Client: The target is a PEGA domain-containing protein from Streptomyces sp. Go-475.

Target sequence: MKTDRTTHRKSGLISTAAFTTLTFTITGCGGDEQQREYTIPGNLCGTAVDSDTLTPFLPAGRRITVRDKSYSGVKGCQVIVDNQLIFTATQIWLEEGNTTAFVAARQSLDTPDHSAEAGRFRYSGYEAFGKTRGCIDAKYKQELYTIMQASGSKHRDAEAVKRLIISYTKEVEKSSECTEGAL

Starting binder: GMTVLEHIKRELETAPESEKPRIRELIRRIEANPGMTEDEKVEFAFAYFRENGVDLLALRLALQQYFIEH

Consultant: Every structure and every effect on binding here is computed, and none has been measured.

Client: The first round is E11D. Binder Glu11, in helix 1, has no lasting contact with the target. What is the effect on binding?

Consultant: Predicted binding is essentially unaltered. Asp11 makes no steady contact either, so shortening this acidic side chain probably matters little. The starting design remains the current lead.

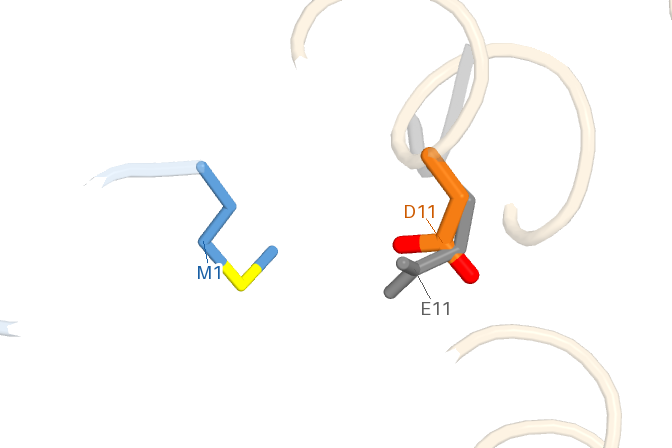
E11D near target Met1, with the old binder laid onto the new pose, the old side chain in gray, the new one in orange and target residues in blue. The close-ups each come from a single predicted structure, whose polar contacts are dashed; a bond that most other predictions lack is treated as absent in the text.

Client: Next is D39L+L57Y. Binder Asp39, in helix 3, has no steady contact, while Leu57, in helix 4, rests against target Leu94. Does the target gain a stronger partner?

Consultant: No, a far weaker one is predicted, with no convincing placement on the target. Tyrosine may be too bulky at 57, or losing the charge at 39 may hurt, but the edits cannot be separated. Both are dropped.

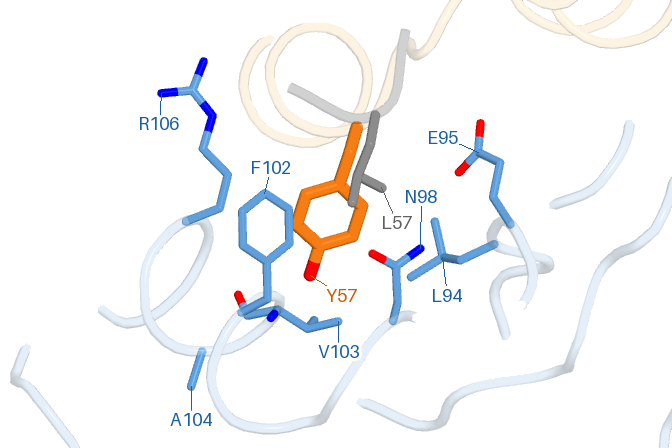
L57Y laid onto the earlier design's pose, near target Leu94, Phe102, Val103 and Arg106.

Client: Binder Glu43, in helix 3, lies against target Tyr71 and hydrogen-bonds to the backbone of Ser72. Does E43D make a better binder?

Consultant: No, it is predicted to be no different. Asp43 keeps both contacts in a shifted pose. Binder Asp39 gains a salt bridge to target Lys69 and binder Gln64 engages target Thr90, while binder Arg50 leaves target Trp93. Either acid seems to serve, and Glu43 stays.

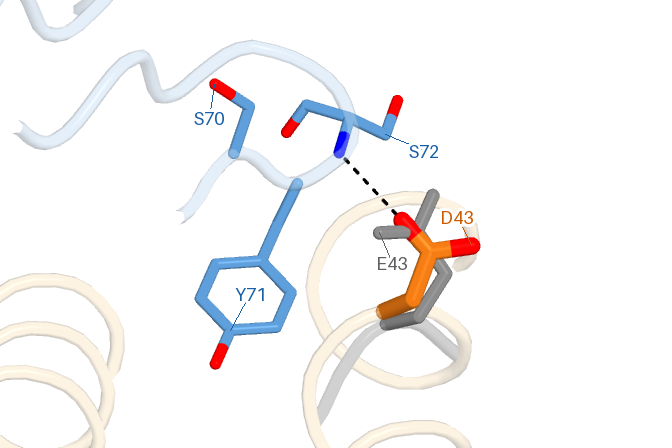
E43D beside target Ser70, Tyr71 and Ser72.

Client: Binder Gly53 sits in a loop and just grazes target Glu95. Does G53R improve or worsen binding?

Consultant: Neither; it looks neutral in the predictions. The pose shifts, and Arg53 hydrogen-bonds to the backbone of target Lys139 and leans on Lys141. Ordering a flexible, positive side chain beside lysines may cost as much as it gains. The edit is not kept.

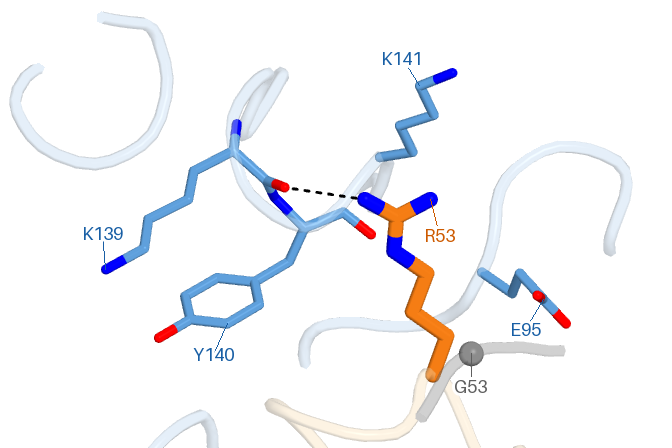
G53R with target Glu95, Lys139, Tyr140 and Lys141.

Client: Now L61Q+F67L, both in helix 4. Binder Leu61 touches target Gln107, and binder Phe67 touches target Tyr71. Is the result a better or a worse binder?

Consultant: A far better one by prediction, and it becomes the current lead. Gln61 only brushes target Arg106 and Gln107. Leu67 still meets Tyr71, and its backbone hydrogen-bonds to target Gln78. In the shifted pose, binder Asp55 forms a salt bridge with target Arg106, and binder Leu56 settles onto target Gly73 and Ile92. A smaller residue at 67 and a polar one at 61 may let the helix seat better, though neither edit can take the credit alone.

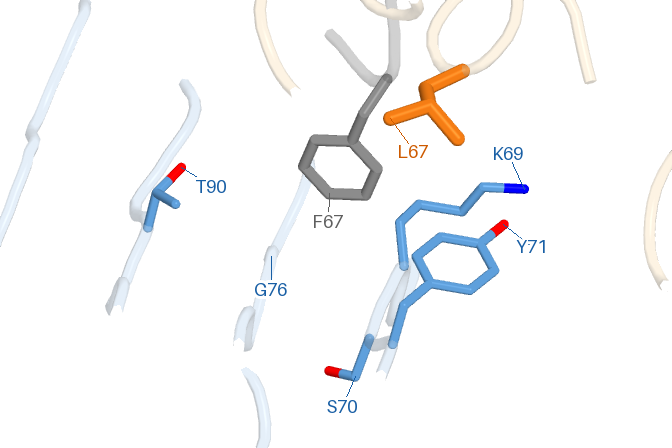
F67L among target Lys69, Tyr71, Gly76 and Thr90.

Client: Then A47T+R50F, in helix 3. Binder Ala47 hardly reaches target Ser72. Binder Arg50 lies against target Gly73, Trp93, Tyr140 and Ala182, forms a salt bridge with Asp137, and hydrogen-bonds to Gln142 and the Ala182 backbone. How does binding respond?

Consultant: Predicted binding suffers badly, and no reliable pose emerges. Phenylalanine can supply neither the salt bridge nor those hydrogen bonds, which is a likely cause, although the branched Thr47 could contribute. The current lead stands.

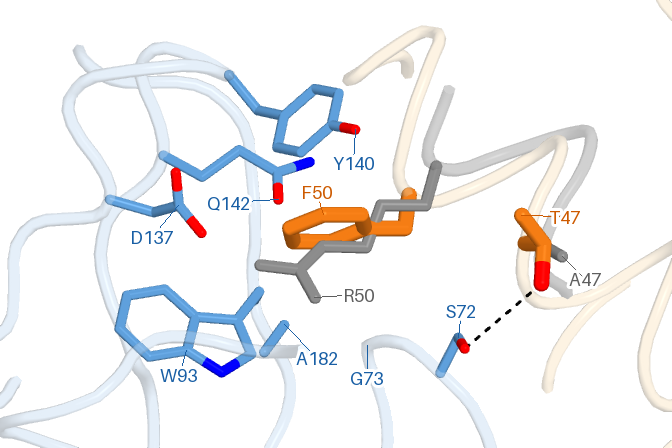
R50F and A47T with target Ser72, Trp93, Asp137, Tyr140 and Gln142.

Client: V42Q+R50N changes that same arginine, along with binder Val42, which contacts target Tyr71 from helix 3. Is this a stronger partner than the current lead?

Consultant: No, it is expected to be much weaker, again without a dependable pose, and is discarded. Asparagine is polar but short and uncharged. Both Arg50 replacements fit a need for arginine's reach and charge, but each comes with a second edit, here one that puts a polar group against Tyr71.

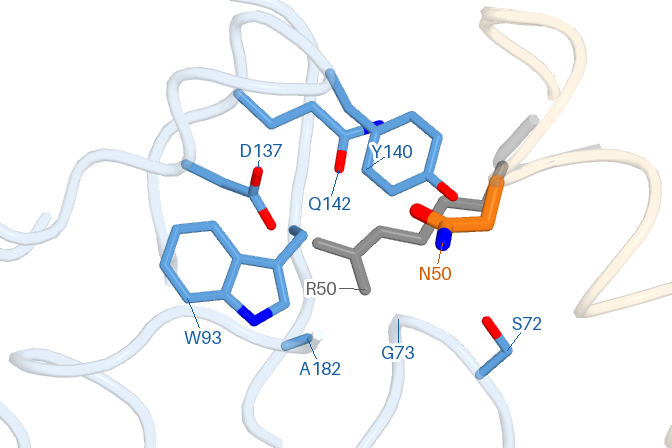
R50N laid onto the earlier design's pose, near target Trp93, Asp137, Tyr140 and Gln142.

Client: Binder Arg60, in helix 4, hydrogen-bonds to target Thr90 and Gln107 and lies against Thr90 and Ile92. Does R60W make a better binder?

Consultant: Yes, a far better one in the predictions, and it is now the current lead. Trp60 covers target Val74, Gly76 and Thr90. Binder Leu56 gains target Trp93, while binder Leu57 loses target Leu94, Phe102 and Val103. Glycine leaves room on the strand surface, and filling it with a broad, flat ring plausibly outweighs the lost hydrogen bonds.

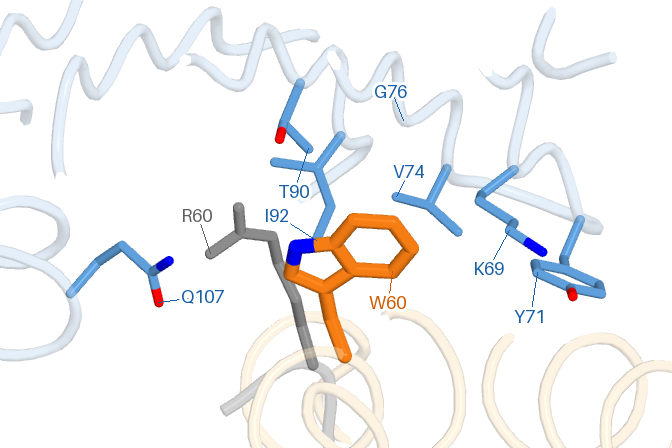
R60W with target Val74, Gly76, Thr90, Ile92 and Gln107.

Client: Binder His70, the last residue, hydrogen-bonds through its backbone to target Lys69. Does H70N help or harm binding?

Consultant: Neither, as modelled. Asn70 makes the same bond, presumably because it does not depend on the side chain. His70 is retained.

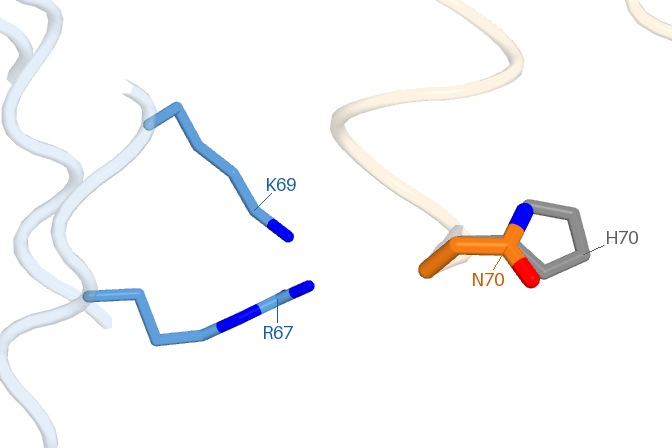
H70N beside target Arg67 and Lys69.

Client: K41I+H70N repeats that edit and also changes binder Lys41, a helix 3 residue with no steady target contact. Better or worse?

Consultant: Predicted binding stays comparable. Ile41 does not engage the target and Asn70 keeps the backbone bond, so the added hydrophobic group apparently has nothing on the target to cover. Neither edit is adopted.

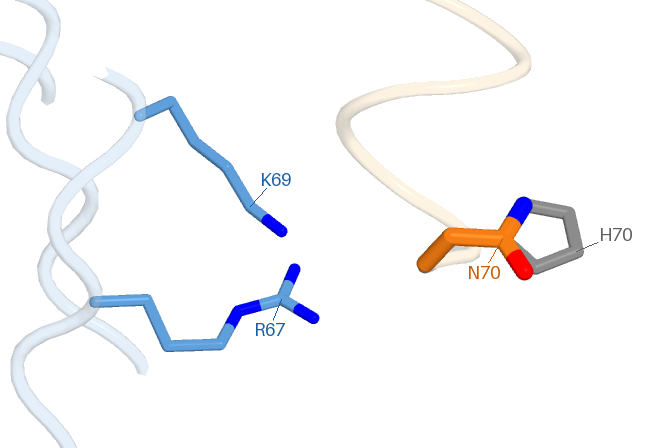
H70N, from the paired edit, beside target Arg67 and Lys69.

Client: Binder Asn33 is in a loop, clear of the target. What is the effect of N33A?

Consultant: Computed binding is about the same. Ala33 is likewise away from the interface, which probably explains it. The current lead is unchanged.

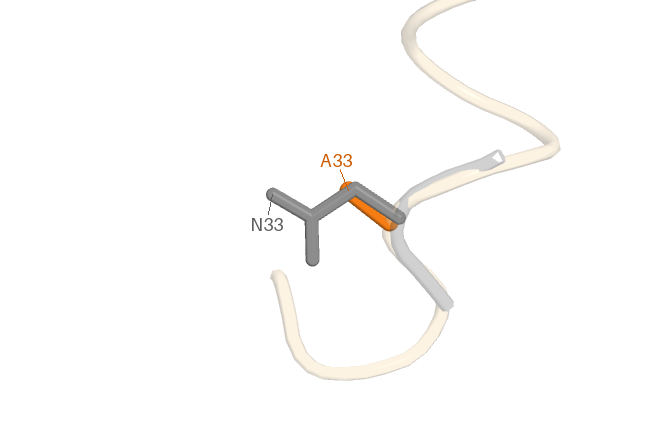
N33A, with no target residue close enough to be drawn.

Client: Binder Leu67 rests on target Tyr71, with its backbone bonded to target Gln78. Does L67E give a stronger partner?

Consultant: No, a much weaker one is predicted. Glu67 still touches Tyr71 and hydrogen-bonds to it, but its backbone now bonds to target Arg67. Binder Leu57 and Trp60 pick up contacts, while binder Gln61 loses a hydrogen bond to target Gln107. Pulling a charge out of water and onto an aromatic ring is probably costly, a penalty neither leucine nor phenylalanine pays. Leu67 stays.

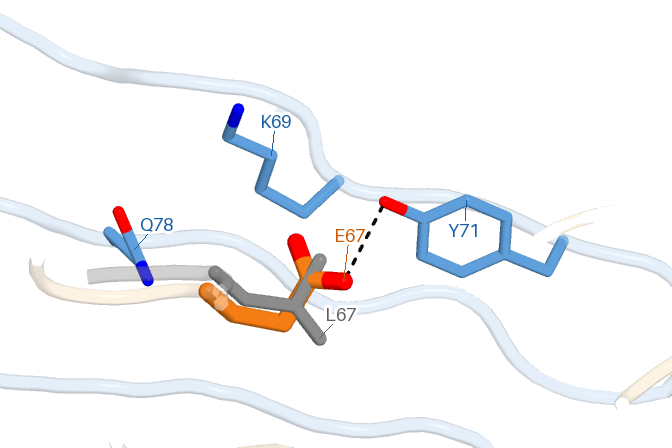
L67E with target Lys69, Tyr71 and Gln78.

Client: Next is V42Y+F49L, in helix 3. Binder Val42 touches target Tyr71, and binder Phe49 has no steady target contact. Does this make a better binder?

Consultant: No, a far worse one by prediction, so it is set aside. Tyr42 still meets Tyr71, and Leu49 stays off the target. Binder Leu67 trades target Tyr71 for Lys69, and the contacts from binder Leu56 to target Trp93 and binder Gln61 to target Gln107 disappear, despite some gains elsewhere. The larger ring may crowd Leu67, or Leu49 may disturb the binder's own packing; this pair cannot tell us which.

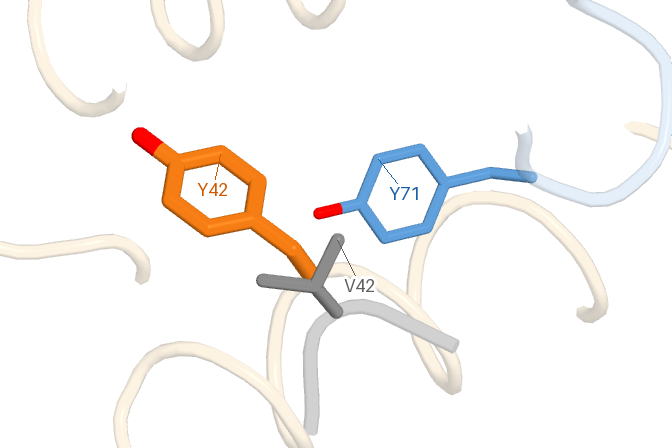
V42Y beside target Tyr71.

Client: Binder Glu51, in helix 3, lies against target Tyr140. Does E51W improve or worsen binding?

Consultant: It worsens predicted binding, and is not kept. Trp51 still touches Tyr140, and binder Arg50 adds a contact with target Ser72. These contacts do not explain the decline.

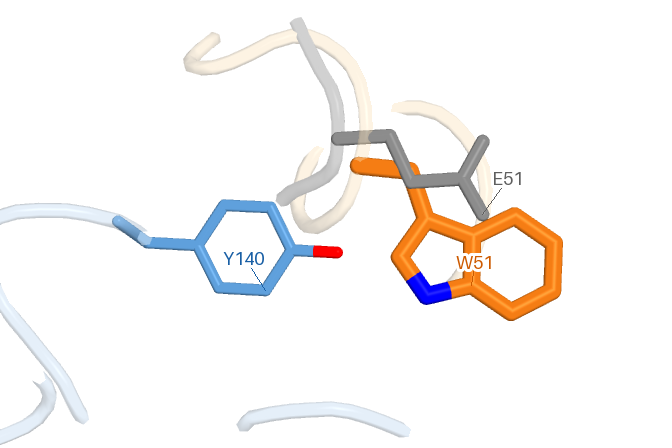
E51W beside target Tyr140.

Client: Binder Phe46, also in helix 3, sits on target Tyr71 and Val74. Does F46M give a better or a worse binder?

Consultant: Neither; it is expected to be comparable. Met46 covers the same two residues. Binder Asp39 gains contact with target Tyr71 as binder Glu43 moves off it to bond with the target Ser72 backbone, and binder Leu56 loses target Trp93. A sizeable nonpolar side chain seems sufficient, and Phe46 stays.

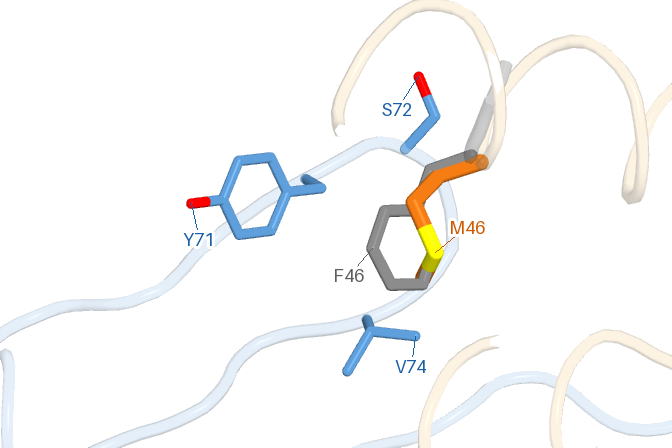
F46M with target Tyr71, Ser72 and Val74.

Client: Which design comes out best overall?

Consultant: The one carrying R60W+L61Q+F67L, which is predicted to bind far better than the start, with a confidently modelled interface.

Final binder: GMTVLEHIKRELETAPESEKPRIRELIRRIEANPGMTEDEKVEFAFAYFRENGVDLLALWQALQQYLIEH

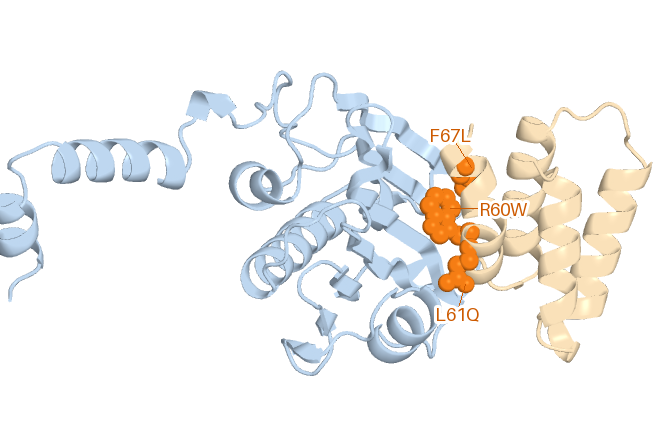
The whole final complex, with the target in pale blue, the binder in pale orange and the side chains that differ from the start as orange spheres.

Client: What does this target want from a binder?

Consultant: The predictions favor nonpolar cover of its strands by binder helices 3 and 4. Tryptophan at 60, over target Val74, Gly76 and Thr90, has the clearest support from a single edit. Binder Leu56 and Leu57 cover target Ile92, while target Tyr71 is surrounded by binder Val42, phenylalanine or methionine at 46, Leu67, and either acid at 43.

Polar contacts complete the modelled interface. Binder Arg50 pairs with target Asp137 and Gln142, binder Asp55 with target Arg106, and binder Gln61 with target Gln107. The binder's tail adds backbone hydrogen bonds to target Arg67, Lys69 and Gln78.

The predictions argue against glutamate at binder position 67 and tryptophan at 51. They also suggest caution in replacing Arg50, Val42 or Leu57, though that evidence comes only from paired edits. The edits tried away from the interface, at 11, 33 and 41, bring no predicted gain.